# Minibinder mutants against a Dysidea avara lectin-like protein

The target was the 32 kDa beta-galactoside-binding lectin-like protein from Dysidea avara, possibly a single domain of it.

Target sequence: MNETQRRTLIYELQMENSISFTNFQTGRGIEAAYTNPKEGRVKIDLYNDKGDIILHFNPRFDEREVVISSQIDGKWPYQRGEKPQRVDGYNFKGREDVTVTFIAKDDYIQILLDGKQFHDYKSGLRISSITTAKFDWSMGSGHGTPAVLKYLAVKFNLAE

Starting binder: LSLEKLDKIFKAVNLTEVSNFRKSRDGDYIKIEFEAKNKDGKTVRGVLFYRPETNDVWLFILR

Modelled complex:
């Protein structure tokens, strides 16, 4: 998202932490912009209408790595005999702004970090079934500088 | 950007009873502010940016 859109949202400063939509067809996007916490874990979850998490985007400040996975029928990858994807290159500096963009492709989700290619998430799951995006932060002890959501936006393209 | 296309966008993000439209220009974008009901029946504010050159739309839901 460009500087003008960001500037408008800063003036309003009242964002919802989730957004719903009818589907996540190819070419649609979700963008979350936030200020990093100093500790804990950020999560951006893309759900289908059955409550499965098709994409769990989980920057872990305690591990200094992003974990990307799915939760299906309440089960995480290791409960299904699988491994989550672990991706390096996330900016773990506390209180710094981060923008994460998810773009629907035919059979994968492209993830951009600050507008640049970060990771292509291939899961074998139906991407178009995603109907909700949600932002959250957690810290086990309940203390520390939290993540602060700046905006959560949906992208469409109206072209034929 | 027609009212028909706007209606399709609002339906695509589960927004109903859309009202209080304010249209303006913000650089290369057409900015549309509005009020609506979300899926849970709660009144929310929204902002939509449309770029005619690319047909891209960015939609933001606010409290």
């Amino acid at each position: 998202m460009n500087e003008t859109q960001r500037r408008t949202l800063i003036y309003e400063l009242q964002m919802e932490n989730s957004i719903s939509f009818t589907n996540f067809q190819t070419g649609r996007g979700i963008e979350a912009a936030y200020t990093n916490p100093k500790e804990g874990r950020v999560k951006i979850d893309l759900y289908n209408d059955k409550g499965d998490i098709i994409l769990h985007f989980n920057p872990r400040f305690d591990e200094r790595e992003v974990v990307i996975s799915s939760q299906i029928d309440g089960k995480w990858p290791y409960q299904r005999g699988e491994k989550p994807q672990r991706v390096d290159g996330y900016n773990f500096k506390g209180r710094e702004d981060v923008t994460v963009t998810f773009i629907a492709k035919d059979d994968y989700i492209q993830i951009l970090l600050d507008g640049k290619q970060f990771h292509d998430y291939k899961s074998g799951l139906r991407i178009s079934s995603i109907t909700t995006a949600k932002f959250d932060w957690s810290m086990g002890s309940g203390h520390g500088t939290p993540a602060v959501l700046k905006y959560l936006a949906v992208k469409f393209n109206l072209a034929e | 950007l027609s009212l028909e296309k706007l209606d399709k966008i609002f339906k695509a993000v589960n927004l109903t009873e859309v009202s209080n439209f304010r249209k303006s220009r913000d650089g290369d974008y057409i900015k549309i502010e509005f009020e609506a009901k979300n899926k849970d029946g709660k009144t929310v504010r929204g902002v939509l940016f449309y770029r005619p050159e690319t047909n891209d739309v960015w939609l933001f839901i606010l409290r």

All structures and binding effects here were computed, not measured.

## Arg45Tyr/Trp58Asp

Binder Arg45 grazed target Gln14, while Trp58, in binder strand 4, packed against target Glu31 and Lys155. Swapping both left predicted binding about unchanged, and the starting design remained the running best. Tyr45 held no contact. Asp58 formed salt bridges with target Arg6 and Lys155, but binder Asp56 lost its own bridge to Lys155, so the gains and losses may have cancelled.

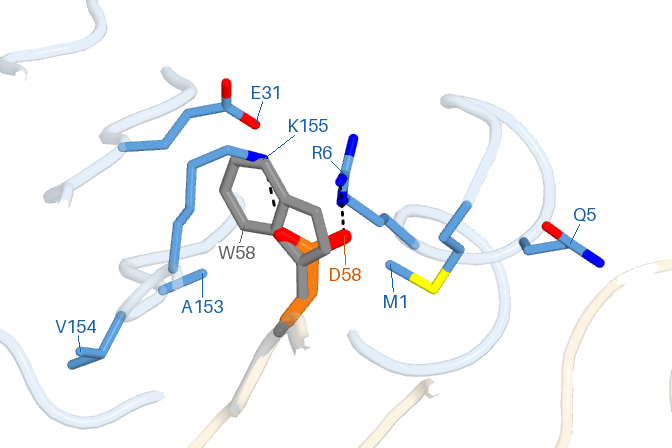
Trp58Asp near target Arg6, Glu31 and Lys155, with the old side chain gray, the new one orange and target residues blue. In every panel, a dashed line is a polar contact in that particular model; some don't hold up in repeat predictions, and the text doesn't count them.

## Val57Pro/Leu62Ile

Both swaps fell in strand 4, where Val57 paired backbones with target Phe156 and packed on Phe156 and Leu158, and Leu62 rested on target Met15. The calculation disfavored this mutant. Pro57 kept valine's contacts, but Ile62 only brushed the target, and binder Thr54 and Asp56 lost polar interactions. Proline, lacking an amide hydrogen, may have distorted the strand.

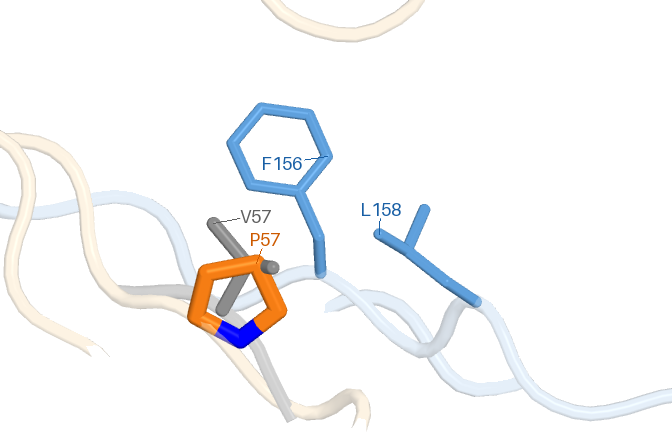
Val57Pro beside target Phe156 and Leu158.

## Ala12His/Val57Trp

Ala12, in binder helix 1, made a backbone hydrogen bond with target Thr22 and shared target Phe156 with binder Val57. With histidine and tryptophan installed, predicted binding was sharply reduced. No reliable pose emerged, perhaps because two bulky rings crowded the same phenylalanine.

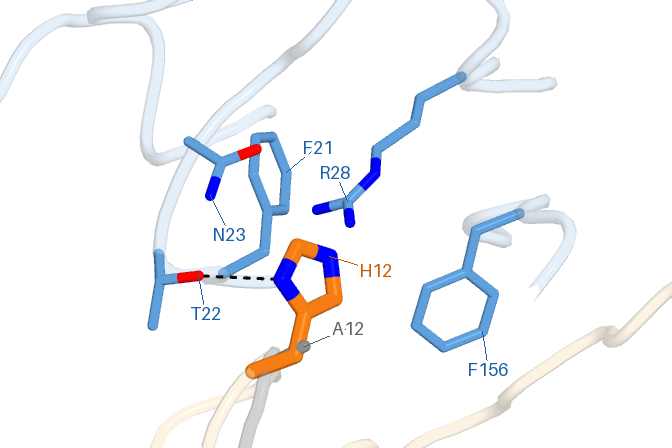
Ala12His near target Thr22, Arg28 and Phe156.

## Phe49Lys/Phe60Tyr

Phe49, in binder strand 3, had no lasting target contact; Phe60, in strand 4, lay against target Met1, Leu9, Tyr151 and Ala153. The pair was computed to be roughly neutral. Lys49 stayed clear, and Tyr60 kept only Tyr151 and Ala153, suggesting that the other two contacts contributed little.

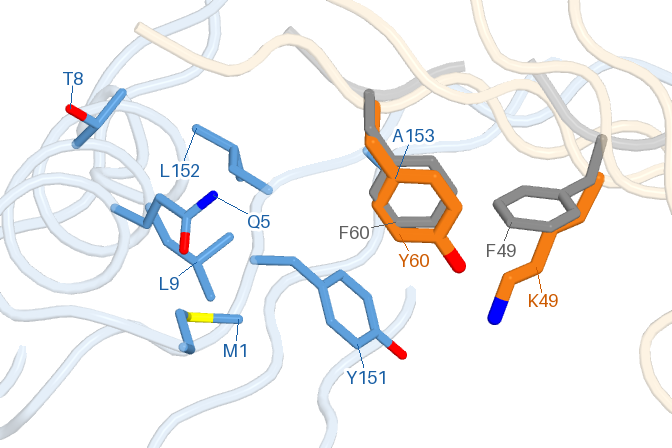
Phe60Tyr and Phe49Lys near target Met1, Leu9, Tyr151 and Ala153.

## Asn14His/Leu48Ile

Binder loop residue Asn14 hydrogen-bonded to target Ser20, while Leu48, in strand 3, held no contact. Predicted binding improved, making this mutant the running best. His14 packed along target Ser20, Phe21 and Thr22 and hydrogen-bonded to the Phe21 backbone. Its ring, offering both a flat surface and polar nitrogens, was the likelier contributor, since Ile48 remained off the interface.

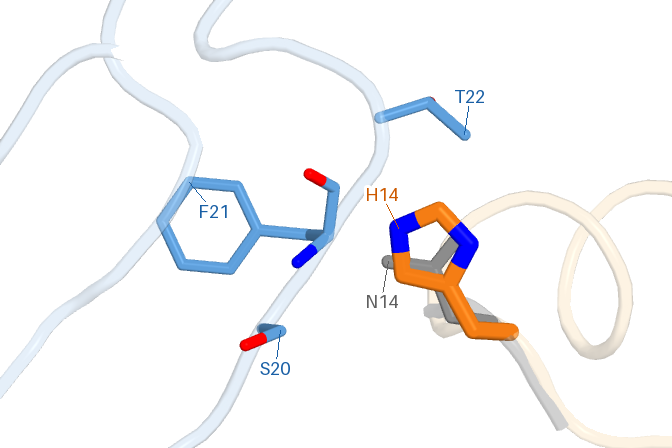
Asn14His beside target Ser20, Phe21 and Thr22.

## Thr54Asp/Asp56Ser/Phe60Leu

Binder Thr54 and Asp56 both hydrogen-bonded to target Asn157, Asp56 also formed a salt bridge with target Lys155, and Phe60 packed around target Tyr151. The three swaps made little difference to predicted binding and were not kept. Asp54 and Ser56 lost contact, while Leu60 touched target Leu9, Met15, Tyr151 and Ala153. Either the polar links were dispensable or leucine compensated.

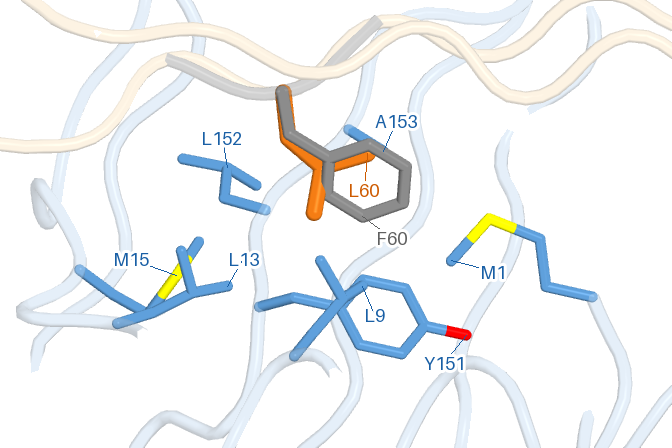
Phe60Leu among target Leu9, Met15, Tyr151 and Ala153.

## Ile9Met/Tyr29Trp/Val47Phe

In the binder, Ile9 of helix 1 packed on target Phe156 and Leu158, Tyr29 of strand 2 touched target Met1 and Gln5, and Val47 of strand 3 had no steady partner. This combination was computed to be unfavorable. Phe47 reached target Ile10 and Leu13, but Met9 lost Leu158, Trp29 lost tyrosine's hydrogen bond to Met1, and binder Val57 stopped packing on Phe156. Those losses apparently outweighed the gain.

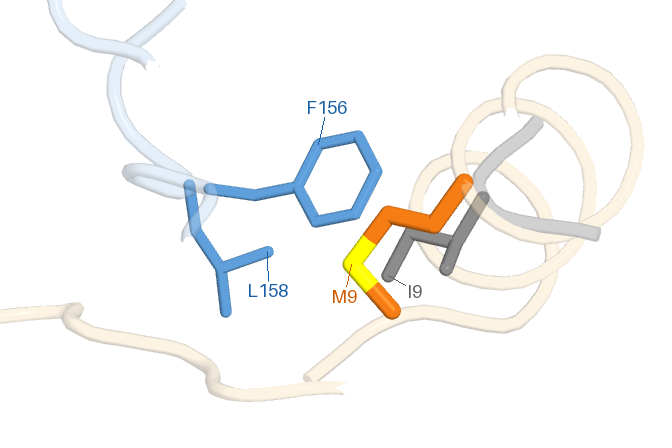
Ile9Met beside target Phe156 and Leu158.

## Leu1Ile/His14Asp

The binder's terminal Leu1 skimmed target Leu158, and His14 covered target Ser20 through Thr22. Predicted binding fell with these swaps. Ile1 made no steady contact and Asp14 merely grazed Thr22, supporting the idea that the histidine ring was useful.

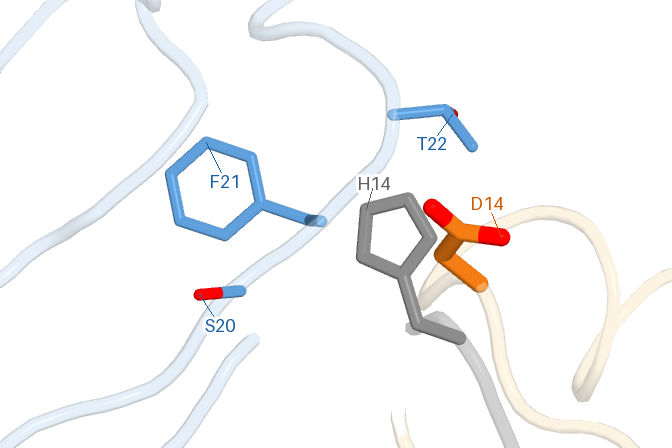
His14Asp beside target Ser20, Phe21 and Thr22.

## Leu59Lys/Arg63Tyr

Leu59, midway along binder strand 4, paired backbones with target Val154. Terminal Arg63 did likewise with target Gln14 and formed a salt bridge with target Glu16. The calculation strongly disfavored the mutant. The pose shifted: Lys59 reached target Glu31 and Tyr151, binder Phe60 took over pairing with Val154, and Tyr63 lay on target Met15. Lysine's charge may have pulled the strand out of register.

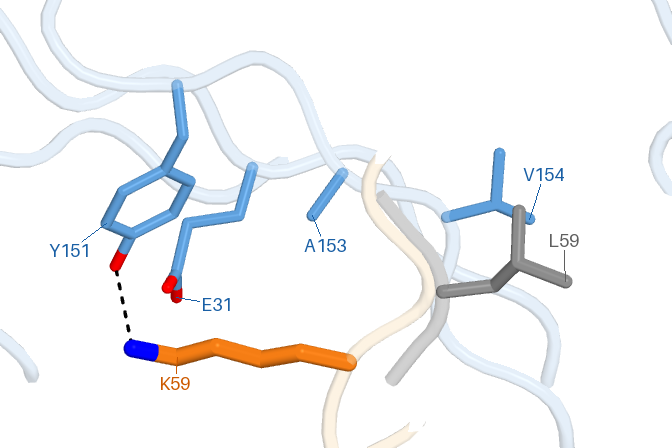
Leu59Lys near target Glu31, Tyr151 and Val154, with the old binder laid onto the new pose.

## Ala12Met/Arg45Tyr

Binder Ala12 contacted target Thr22 and Phe156, whereas Arg45 now had no steady partner. Predicted binding was essentially unchanged, so the running best stood. Met12 preserved both contacts and Tyr45 again added none. Position 12 apparently had room for a longer, flexible side chain.

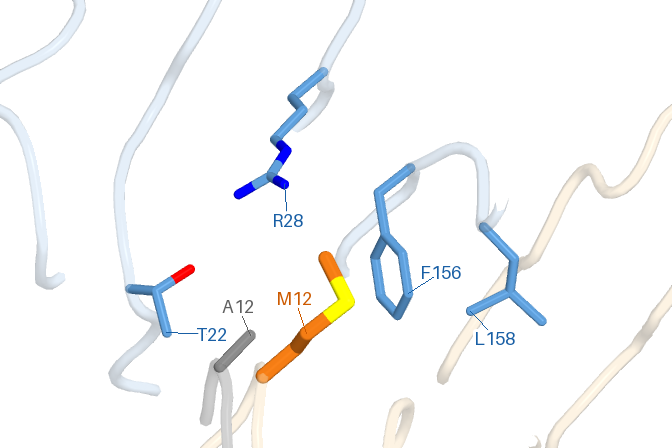
Ala12Met near target Thr22, Arg28 and Phe156.

## Ile9Lys/Leu59Glu

Binder Ile9 packed on target Phe156 and Leu158, and Leu59 paired with target Val154. Charging both positions was computed to be highly unfavorable. The binder found no dependable pose, plausibly because burying charges against this nonpolar patch cost too much desolvation.

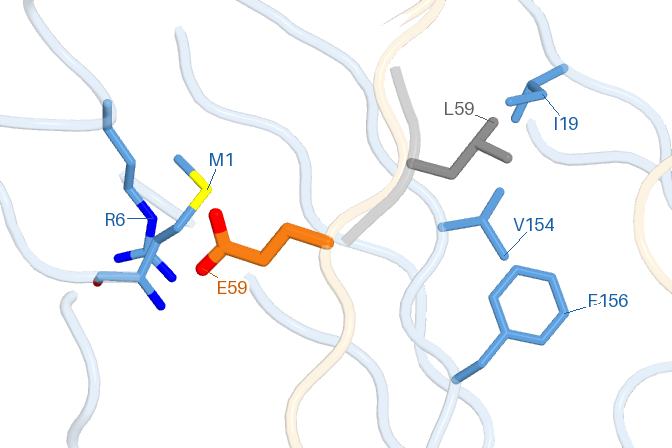
Leu59Glu near target Ile19, Val154 and Phe156, with the mutant laid onto the earlier design's pose.

## Ala12Gly/Val47Ile/Arg63Lys

Binder Ala12 touched target Thr22 and Phe156, Val47 held no contact, and Arg63 engaged target Gln14 and Glu16. Together the swaps reduced predicted binding. Ile47 reached target Leu13, but Gly12 and binder Ile9 both lost Phe156, and Lys63 lacked the salt bridge to Glu16. Glycine may also have loosened the helix.

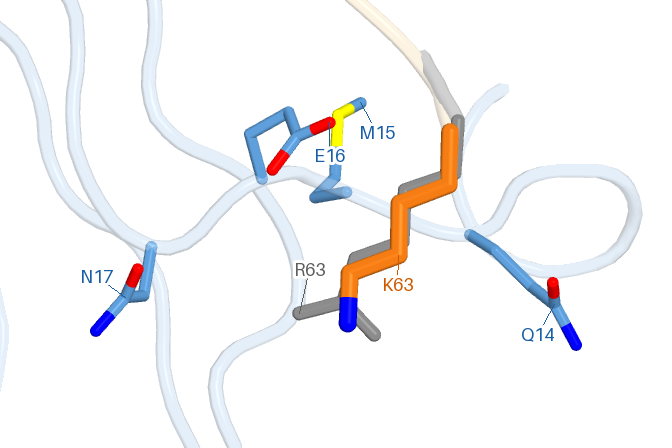
Arg63Lys beside target Gln14, Met15 and Glu16.

## Arg51Asp/Asn55Lys/Phe60Ile

Binder Arg51, in strand 3, had no steady contact; Asn55, opening strand 4, paired with and packed on target Leu158; Phe60 still touched target Met1, Leu9, Tyr151 and Ala153. This mutant was favored by the calculation and became the running best. Asp51 remained uninvolved, Lys55 added target Ala159, and Ile60 exchanged Met1 and Leu9 for target Ile10 and Met15. Binder Val13 and Trp58 also gained target Val154 and Ala153, respectively. Strand-friendly isoleucine may have allowed closer seating, although no swap was isolated.

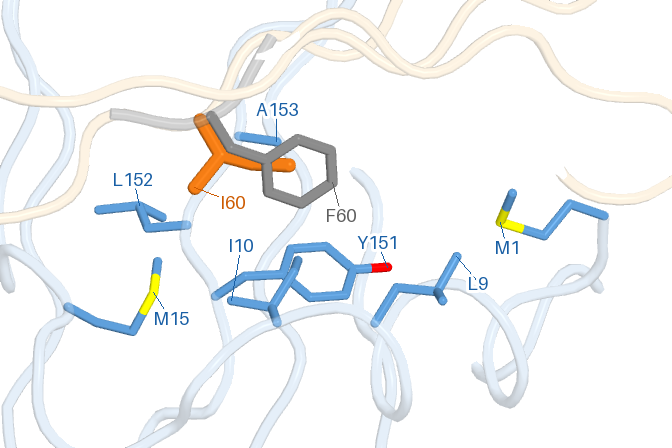
Phe60Ile among target Ile10, Met15, Tyr151 and Ala153.

## Val57Asn/Leu59Ile

Binder Val57 and Leu59 paired with target Phe156 and Val154, respectively, and Val57 also packed on Phe156 and Leu158. The calculation showed no clear preference, and neither swap was carried forward. Both backbone bonds survived. Asn57 lost its packing, but Ile59 packed on Val154 and Phe156, possibly making up the difference.

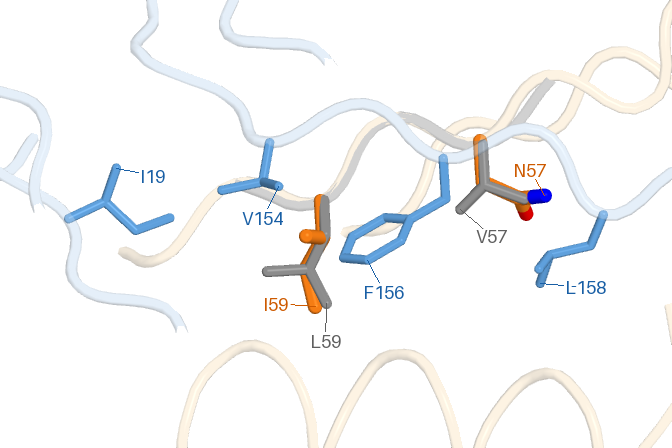
Leu59Ile and Val57Asn near target Val154, Phe156 and Leu158.

## Asp56Ser/Val57Ile

Binder Asp56 engaged target Lys155 and Asn157, next to Val57 on target Phe156 and Leu158. Predicted binding held about level, leaving the running best in place. Ile57 reproduced valine's contacts while Ser56 made only glancing ones, again suggesting that the salt bridge was expendable.

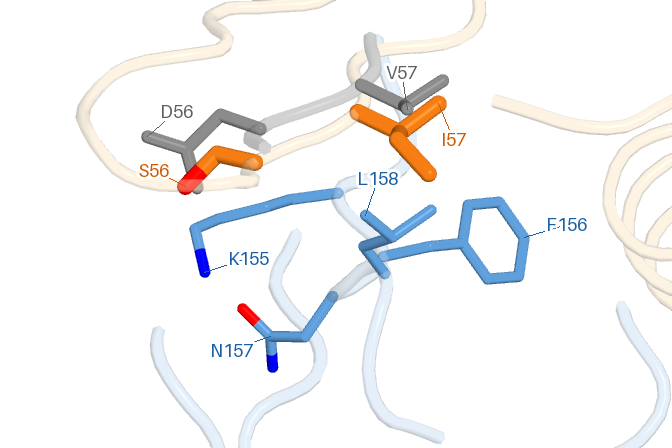
Val57Ile and Asp56Ser along target Lys155 through Leu158.

## Ile9Phe/Val13Asn/Phe49Ile

In binder helix 1, Ile9 packed on target Phe156, and Val13 on target Val154 and Phe156. Binder Phe49 by now touched target Leu9 and Ile10. Predicted binding dropped steeply. Phe9 and Ile49 retained those contacts, but Asn13 scarcely met the target. A polar amide at this nonpolar site was a likely cause, though the bulk of Phe9 could have contributed.

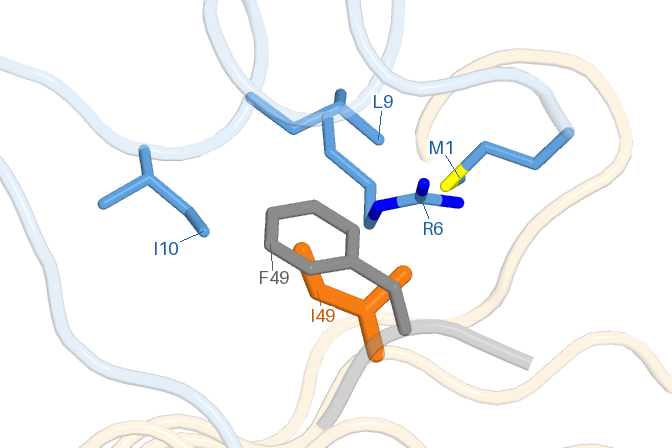
Phe49Ile near target Met1, Leu9 and Ile10.

## The overall best design

Final binder: LSLEKLDKIFKAVHLTEVSNFRKSRDGDYIKIEFEAKNKDGKTVRGVIFYDPETKDVWLIILR

This design carried Asn14His/Leu48Ile/Arg51Asp/Asn55Lys/Phe60Ile. Its predicted binding was greatly improved over the start, and its interface was modelled with confidence.

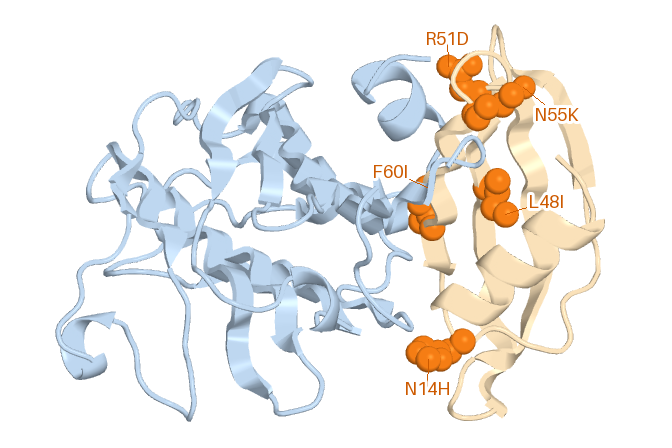
The final complex, with the target pale blue, the binder pale orange and side chains that differ from the start as orange spheres.

## What the predictions favored

The predictions favored a binder strand running along the target's edge, with binder positions 55, 57 and 59 pairing backbones with target Leu158, Phe156 and Val154. Around target Phe156, they favored nonpolar side chains: binder Ile9 and Val13, alanine or methionine at 12, valine or isoleucine at 57, and leucine or isoleucine at 59.

The best design also placed His14 against target Ser20 through Thr22, Ile60 against target Met15 and Tyr151, and Arg63 beside target Glu16. Binder positions 56 and 58 appeared more forgiving.

Disfavored mutants included those with charges at binder positions 9 or 59, asparagine at 13, aspartate at 14, glycine at 12, proline at 57, or bulky rings at both 12 and 57. Because every swap came with others, these preferences remained inferences.